# Editing an antibody against human FDXACB1

A phenylalanine sits in a loop of the target, with two lysines just before it and two acidic residues just after. An antibody binding here meets an oily ring, backbone hydrogen-bonding groups and both kinds of charge. The target comes from human ferredoxin-fold anticodon-binding domain-containing protein 1 (FDXACB1), and the binder is an antibody Fv.

Target sequence: LYPPCYVHDVSFWIDQKKGFDELEFHTVARAVSQDTIISIQFLSRFQHPKTQQVSLCYRLTYQTCDKALTQQQVASMQSQFRKEIQQHLYVIPR

Starting design: VH: QVQLVQSGAEVKKPGATVKISCKVSGYTFDNYGMHWVQQAPGKGLEWMGRVDPEDGETKYDPKFQGRVTITADTSTDTAYMELSSLRSEDTAVYYCARDYYPDISWYRYFDYWGQGTLVTVSS VL: DIVMTQSPDSLAVSLGERATINCKSSQSVLYHPDNKNYLAWYQQKPGQPPKLLIYYASTRESGVPDRFSGSGSGTDFTLTISSLQAEDVAVYYCQQYWGHPTFGQGTKLEQL

Every structure and effect described here is computed, not measured. Numbering runs sequentially along each chain and follows no antibody convention.

Initially, acidic residues in heavy-chain CDR-H2 pair with target Lys17 and Lys18, CDR-H3 lies along the loop containing target Phe20, and the light chain covers target Phe20 and Glu22. Each design is made from, and compared with, the best so far, called the template.

## Heavy-chain Ile104 to Tyr and light-chain Asp34 to Gln

This form is predicted to grip the target less tightly. Heavy-chain Ile104 rests against target Ile14, Arg45 and Val54; tyrosine trades the Arg45 contact for packing and a hydrogen bond with target Gln16. Light-chain Gln34 loses the aspartate's faint touch on Arg45. Withdrawal from that arginine may be the cost, but neither edit is isolated.

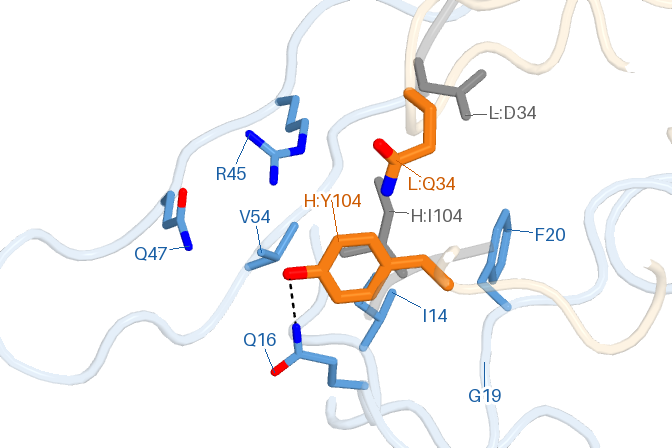
Heavy-chain Ile104 to Tyr and light-chain Asp34 to Gln, with old side chains gray, new ones orange, and target residues including Ile14, Gln16 and Arg45 blue. Only one of the repeated predictions is pictured each time, with dashes for its possible hydrogen bonds; a bond that most other predictions lack is treated as absent in the text.

## Heavy-chain Asp55 to Gln and Tyr107 to His

These edits make the binder far less sticky in the prediction, leaving no reliable pose. Heavy-chain Asp55 forms a salt bridge with target Lys18, which neutral glutamine cannot reproduce. Heavy-chain Tyr107 has no consistent target contact, so the lost charge is a plausible, unproven cause.

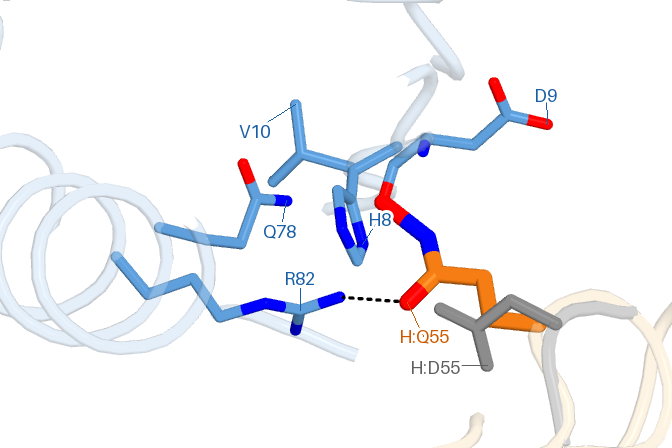
Heavy-chain Asp55 to Gln, with the template overlaid on the new pose, beside target His8, Asp9 and Arg82.

## Heavy-chain Tyr107 to Met and light-chain His32 to Trp

Predicted binding places this design far below the template. Light-chain His32 hydrogen-bonds to target Glu22 and lies against target Phe42. Tryptophan may fit that space poorly, but the new placement is uncertain and the methionine could also contribute.

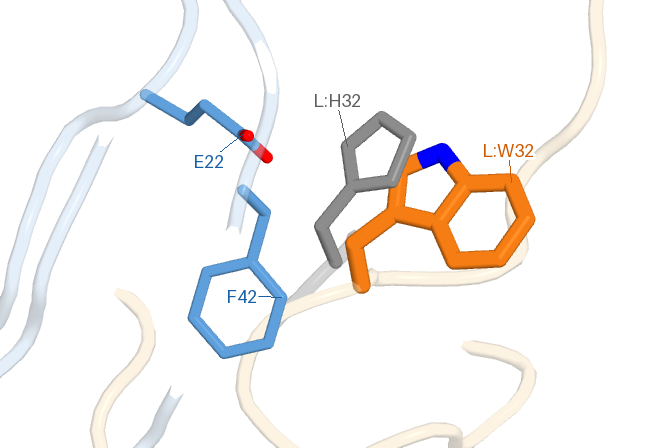
Light-chain His32 to Trp with target Glu22 and Phe42.

## Heavy-chain Gly33 to Tyr and Tyr107 to Trp

Together, these edits strengthen predicted binding. Neither original residue steadily touches the target. Now heavy-chain Trp107 packs against and hydrogen-bonds to target Asp21, while heavy-chain Tyr33 grazes target Lys17 and Lys18. Tryptophan offers a broad ring and a hydrogen-bond donor, which may offset the lost salt bridge between heavy-chain Lys59 and Asp21. The credit cannot be divided, and both edits enter the template.

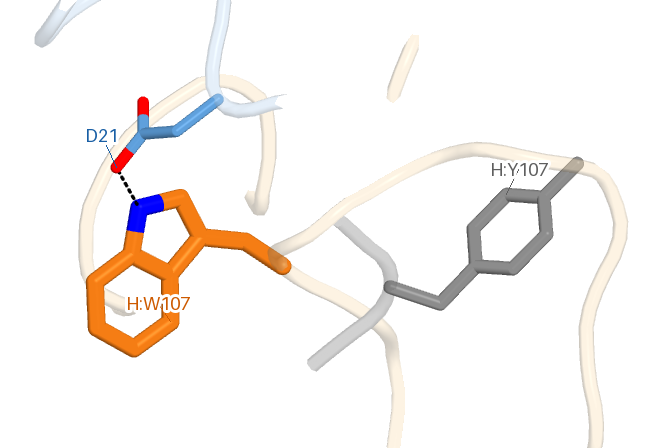
Heavy-chain Tyr107 to Trp with target Asp21.

## Heavy-chain Trp107 to Tyr and light-chain His32 to Arg

When this pair is modeled, the complex is greatly destabilized. The edits replace the side chains that hydrogen-bond to target Asp21 and Glu22. Arginine might seem a natural partner for glutamate, but no dependable pose emerges to show such a pairing.

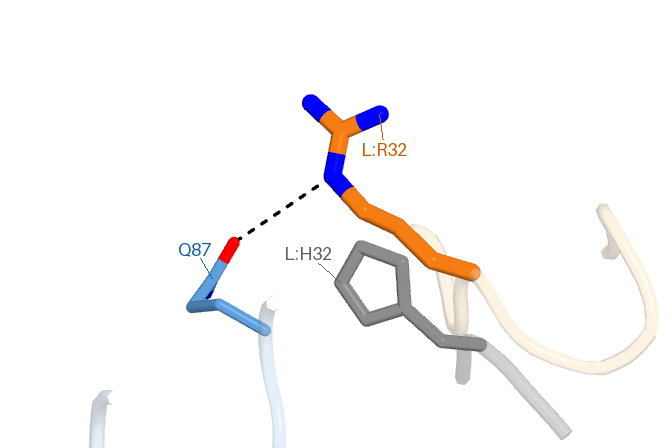
Light-chain His32 to Arg, with the template overlaid on the new pose, beside target Gln87.

## Heavy-chain Asp103 to Arg and Trp107 to Tyr

This binder is expected to hold the target far more loosely, and its position is unresolved. In the template, heavy-chain Asp103 forms a salt bridge with target Arg45. Reversing its charge probably creates repulsion, while the other edit removes the tryptophan serving target Asp21.

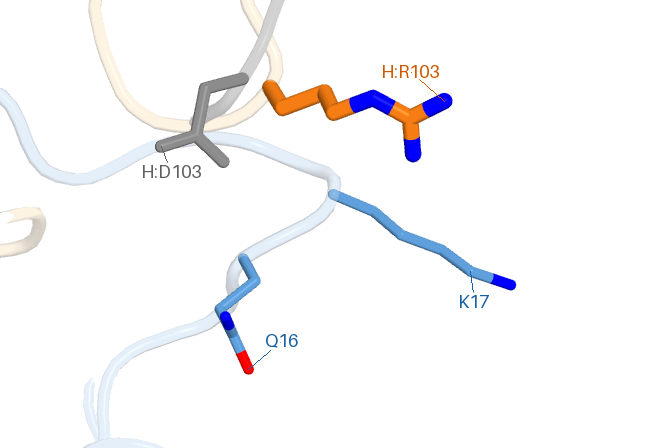
Heavy-chain Asp103 to Arg, with the template overlaid on the new pose, beside target Gln16 and Lys17.

## Heavy-chain Asp55 to Arg

This single edit sharply reduces predicted stickiness and leaves no trustworthy pose. A positive side chain replaces an acidic partner of target Lys18. Read alongside the earlier glutamine design, this suggests that the position needs its negative charge.

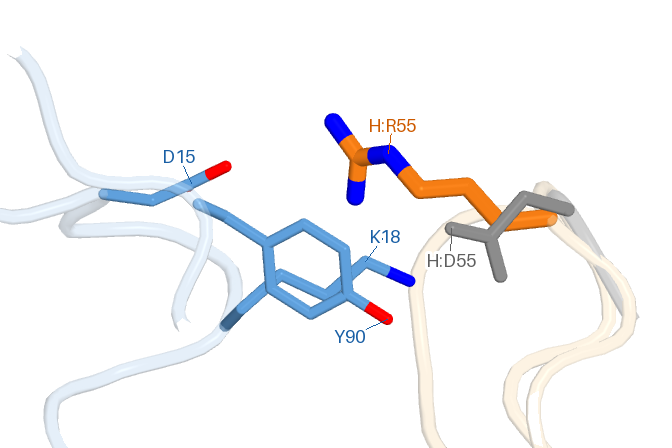
Heavy-chain Asp55 to Arg, with the template overlaid on the new pose, beside target Asp15, Lys18 and Tyr90.

## Heavy-chain Trp107 to Tyr and Arg108 to Gly

The prediction ranks this design far below the template, without a settled pose. Heavy-chain Arg108 only brushes target Lys17 and Lys18, though glycine could loosen CDR-H3. However, all three designs restoring heavy-chain Tyr107 fare badly, so losing tryptophan's hold on target Asp21 could be their common problem.

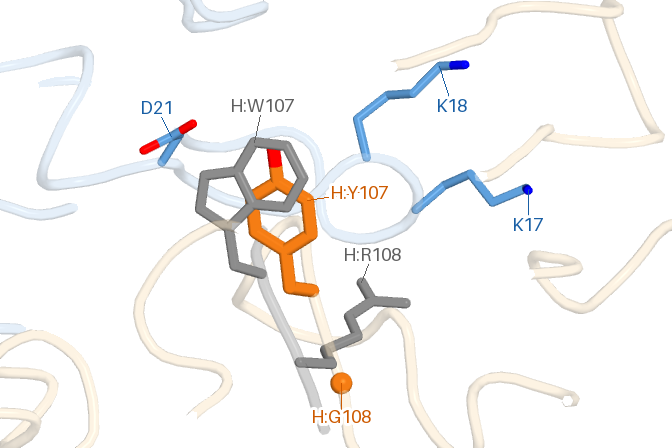
Heavy-chain Trp107 to Tyr and Arg108 to Gly with target Lys17, Lys18 and Asp21.

## Light-chain Trp98 to His

This edit greatly strengthens predicted binding and joins the template. Histidine keeps the hydrogen bond to target Glu22 and the packing against target Leu23, but no longer presses on Glu22. A smaller, more polar ring may suit that acidic neighbor, although the contacts alone do not explain so large a gain.

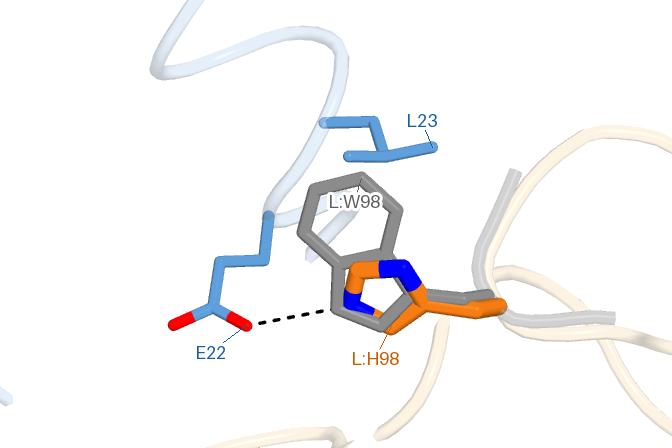
Light-chain Trp98 to His with target Glu22 and Leu23.

## Heavy-chain Ser105 to Lys and Trp106 to Phe

The modeled complex is strongly destabilized, and the binder shifts. Heavy-chain Trp106 lies against target Lys18, Gly19, Asp21 and Tyr90, with a backbone hydrogen bond to Phe20. Phenylalanine instead meets target Ile14, Gln16 and Val54. Heavy-chain Ser105 skims target Lys18 through Phe20, whereas lysine grazes Gln16. Heavy-chain Ile104 also loses its backbone bond to Phe20, suggesting that CDR-H3 slips out of register.

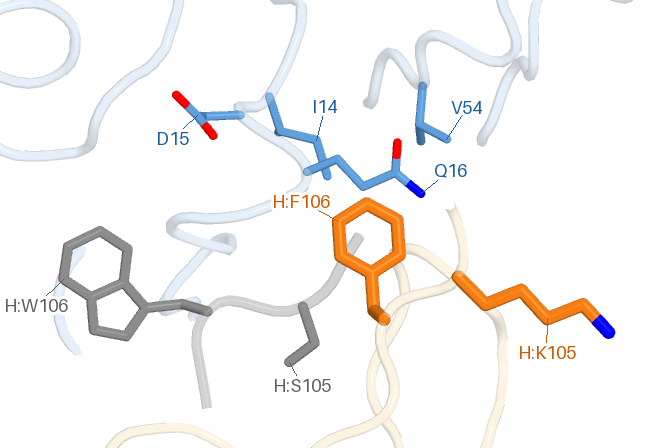
Heavy-chain Ser105 to Lys and Trp106 to Phe, with the template overlaid on the new pose, beside target Ile14, Gln16 and Val54.

## Heavy-chain Trp106 to Lys

The lysine form has a weaker predicted grip. Where tryptophan covers the target loop, lysine finds no lasting contact, perhaps because it lacks a flat ring and brings positive charge near target Lys18. Heavy-chain Ile104 and Trp107 also lose their respective hydrogen bonds to target Phe20 and Asp21.

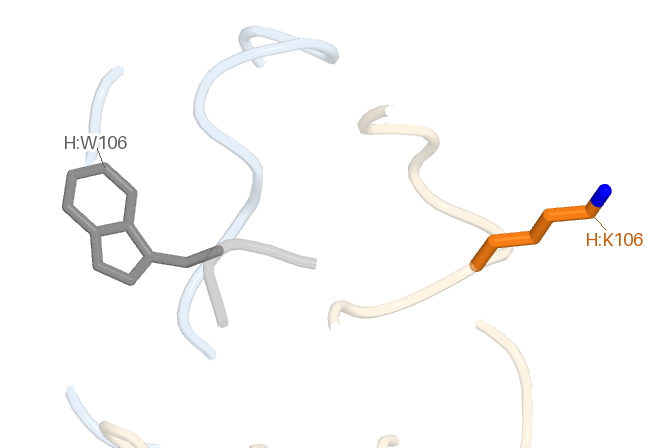
Heavy-chain Trp106 to Lys, with the template overlaid on the new pose and no target residue near enough to draw.

## Heavy-chain Ser105 to Asn

Asparagine renders the modeled binder less sticky. Serine's light touch on the target loop disappears, and heavy-chain Ile104 loses its contacts with target Ile14, Phe20 and Arg45. As with lysine here, a larger side chain may disturb the seating of its neighbors.

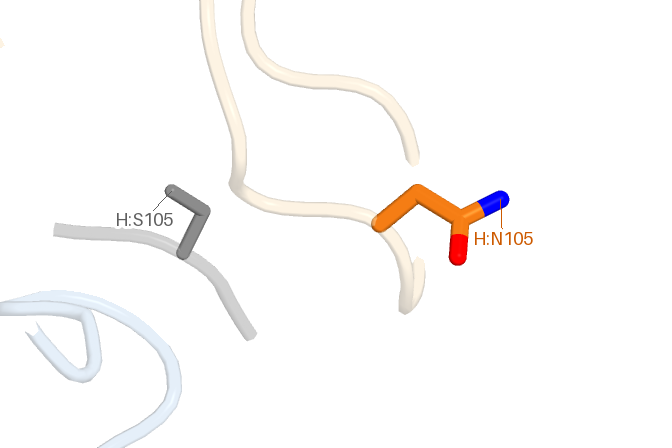
Heavy-chain Ser105 to Asn, with the template overlaid on the new pose and no target residue within drawing range.

## Heavy-chain Asn31 to Asp and Trp106 to Tyr

Computed binding places this design above the template, so both edits carry forward. Heavy-chain Tyr106 keeps the backbone bond to target Phe20 and most of tryptophan's packing, exchanging target Lys18 for Phe20. Heavy-chain Arg108 gains a hydrogen bond to the backbone of target Lys17. Heavy-chain Asp31, like asparagine, only grazes Lys17, but may add electrostatic attraction. Either edit could supply the gain.

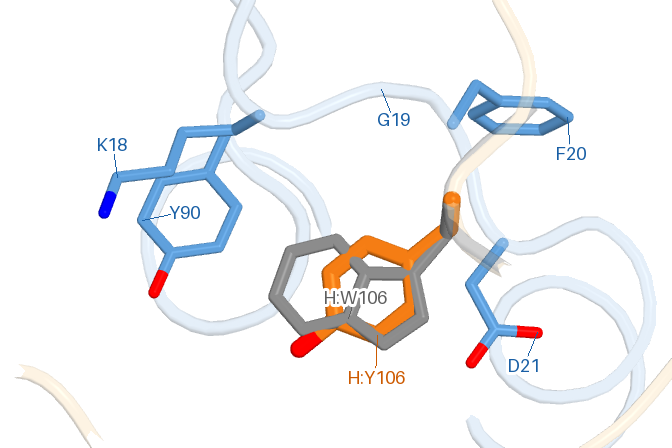
Heavy-chain Trp106 to Tyr with target Gly19, Phe20, Asp21 and Tyr90.

## Heavy-chain Ile104 to Tyr and light-chain Tyr31 to Lys

These edits greatly weaken predicted binding. Light-chain Lys31 retains the hydrogen bond to the target Phe20 backbone but loses the ring's packing against Phe20 and Glu22. Heavy-chain Tyr104 leaves target Ile14, Arg45 and Val54 for Gln16 and Gln52, while heavy-chain Tyr106 lets go of Phe20. Both Tyr104 designs lose ground, suggesting that isoleucine fits better, though each carries another edit.

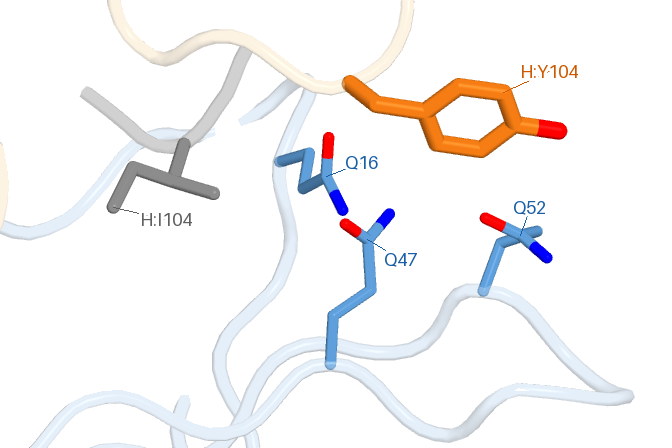
Heavy-chain Ile104 to Tyr, with the template overlaid on the new pose, beside target Gln16, Gln47 and Gln52.

## What this target wants

The best design combines heavy-chain Asn31 to Asp, Gly33 to Tyr, Trp106 to Tyr and Tyr107 to Trp with light-chain Trp98 to His. Its interface is confidently modeled, and its predicted binding is far better than the starting design's.

Final design: VH: QVQLVQSGAEVKKPGATVKISCKVSGYTFDDYYMHWVQQAPGKGLEWMGRVDPEDGETKYDPKFQGRVTITADTSTDTAYMELSSLRSEDTAVYYCARDYYPDISYWRYFDYWGQGTLVTVSS VL: DIVMTQSPDSLAVSLGERATINCKSSQSVLYHPDNKNYLAWYQQKPGQPPKLLIYYASTRESGVPDRFSGSGSGTDFTLTISSLQAEDVAVYYCQQYHGHPTFGQGTKLEQL

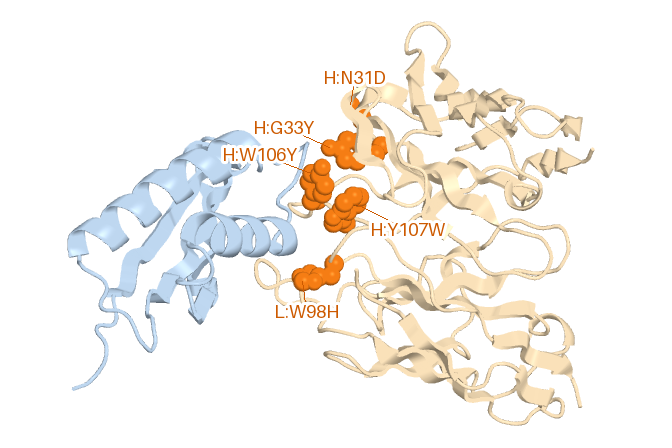
The whole final complex, with the target pale blue, the binder pale orange and side chains differing from the start as orange spheres.

The predictions favor acidic heavy-chain residues at 52, 54, 55 and 57 around target Lys17 and Lys18, and at 103 opposite target Arg45. In heavy-chain CDR-H3, they favor hydrophobic Ile104, small Ser105 and aromatic Tyr106, an arrangement that preserves backbone bonds to target Phe20, followed by Trp107 hydrogen-bonding to target Asp21.

On the light chain, the favored design packs Tyr31 and Pro33 against target Phe20 and offers the compact, polar rings of His32 and His98 to target Glu22. The predictions argue against replacing the acids with positive residues, exchanging packing rings for lysine, and adding bulk at heavy-chain 104 or 105.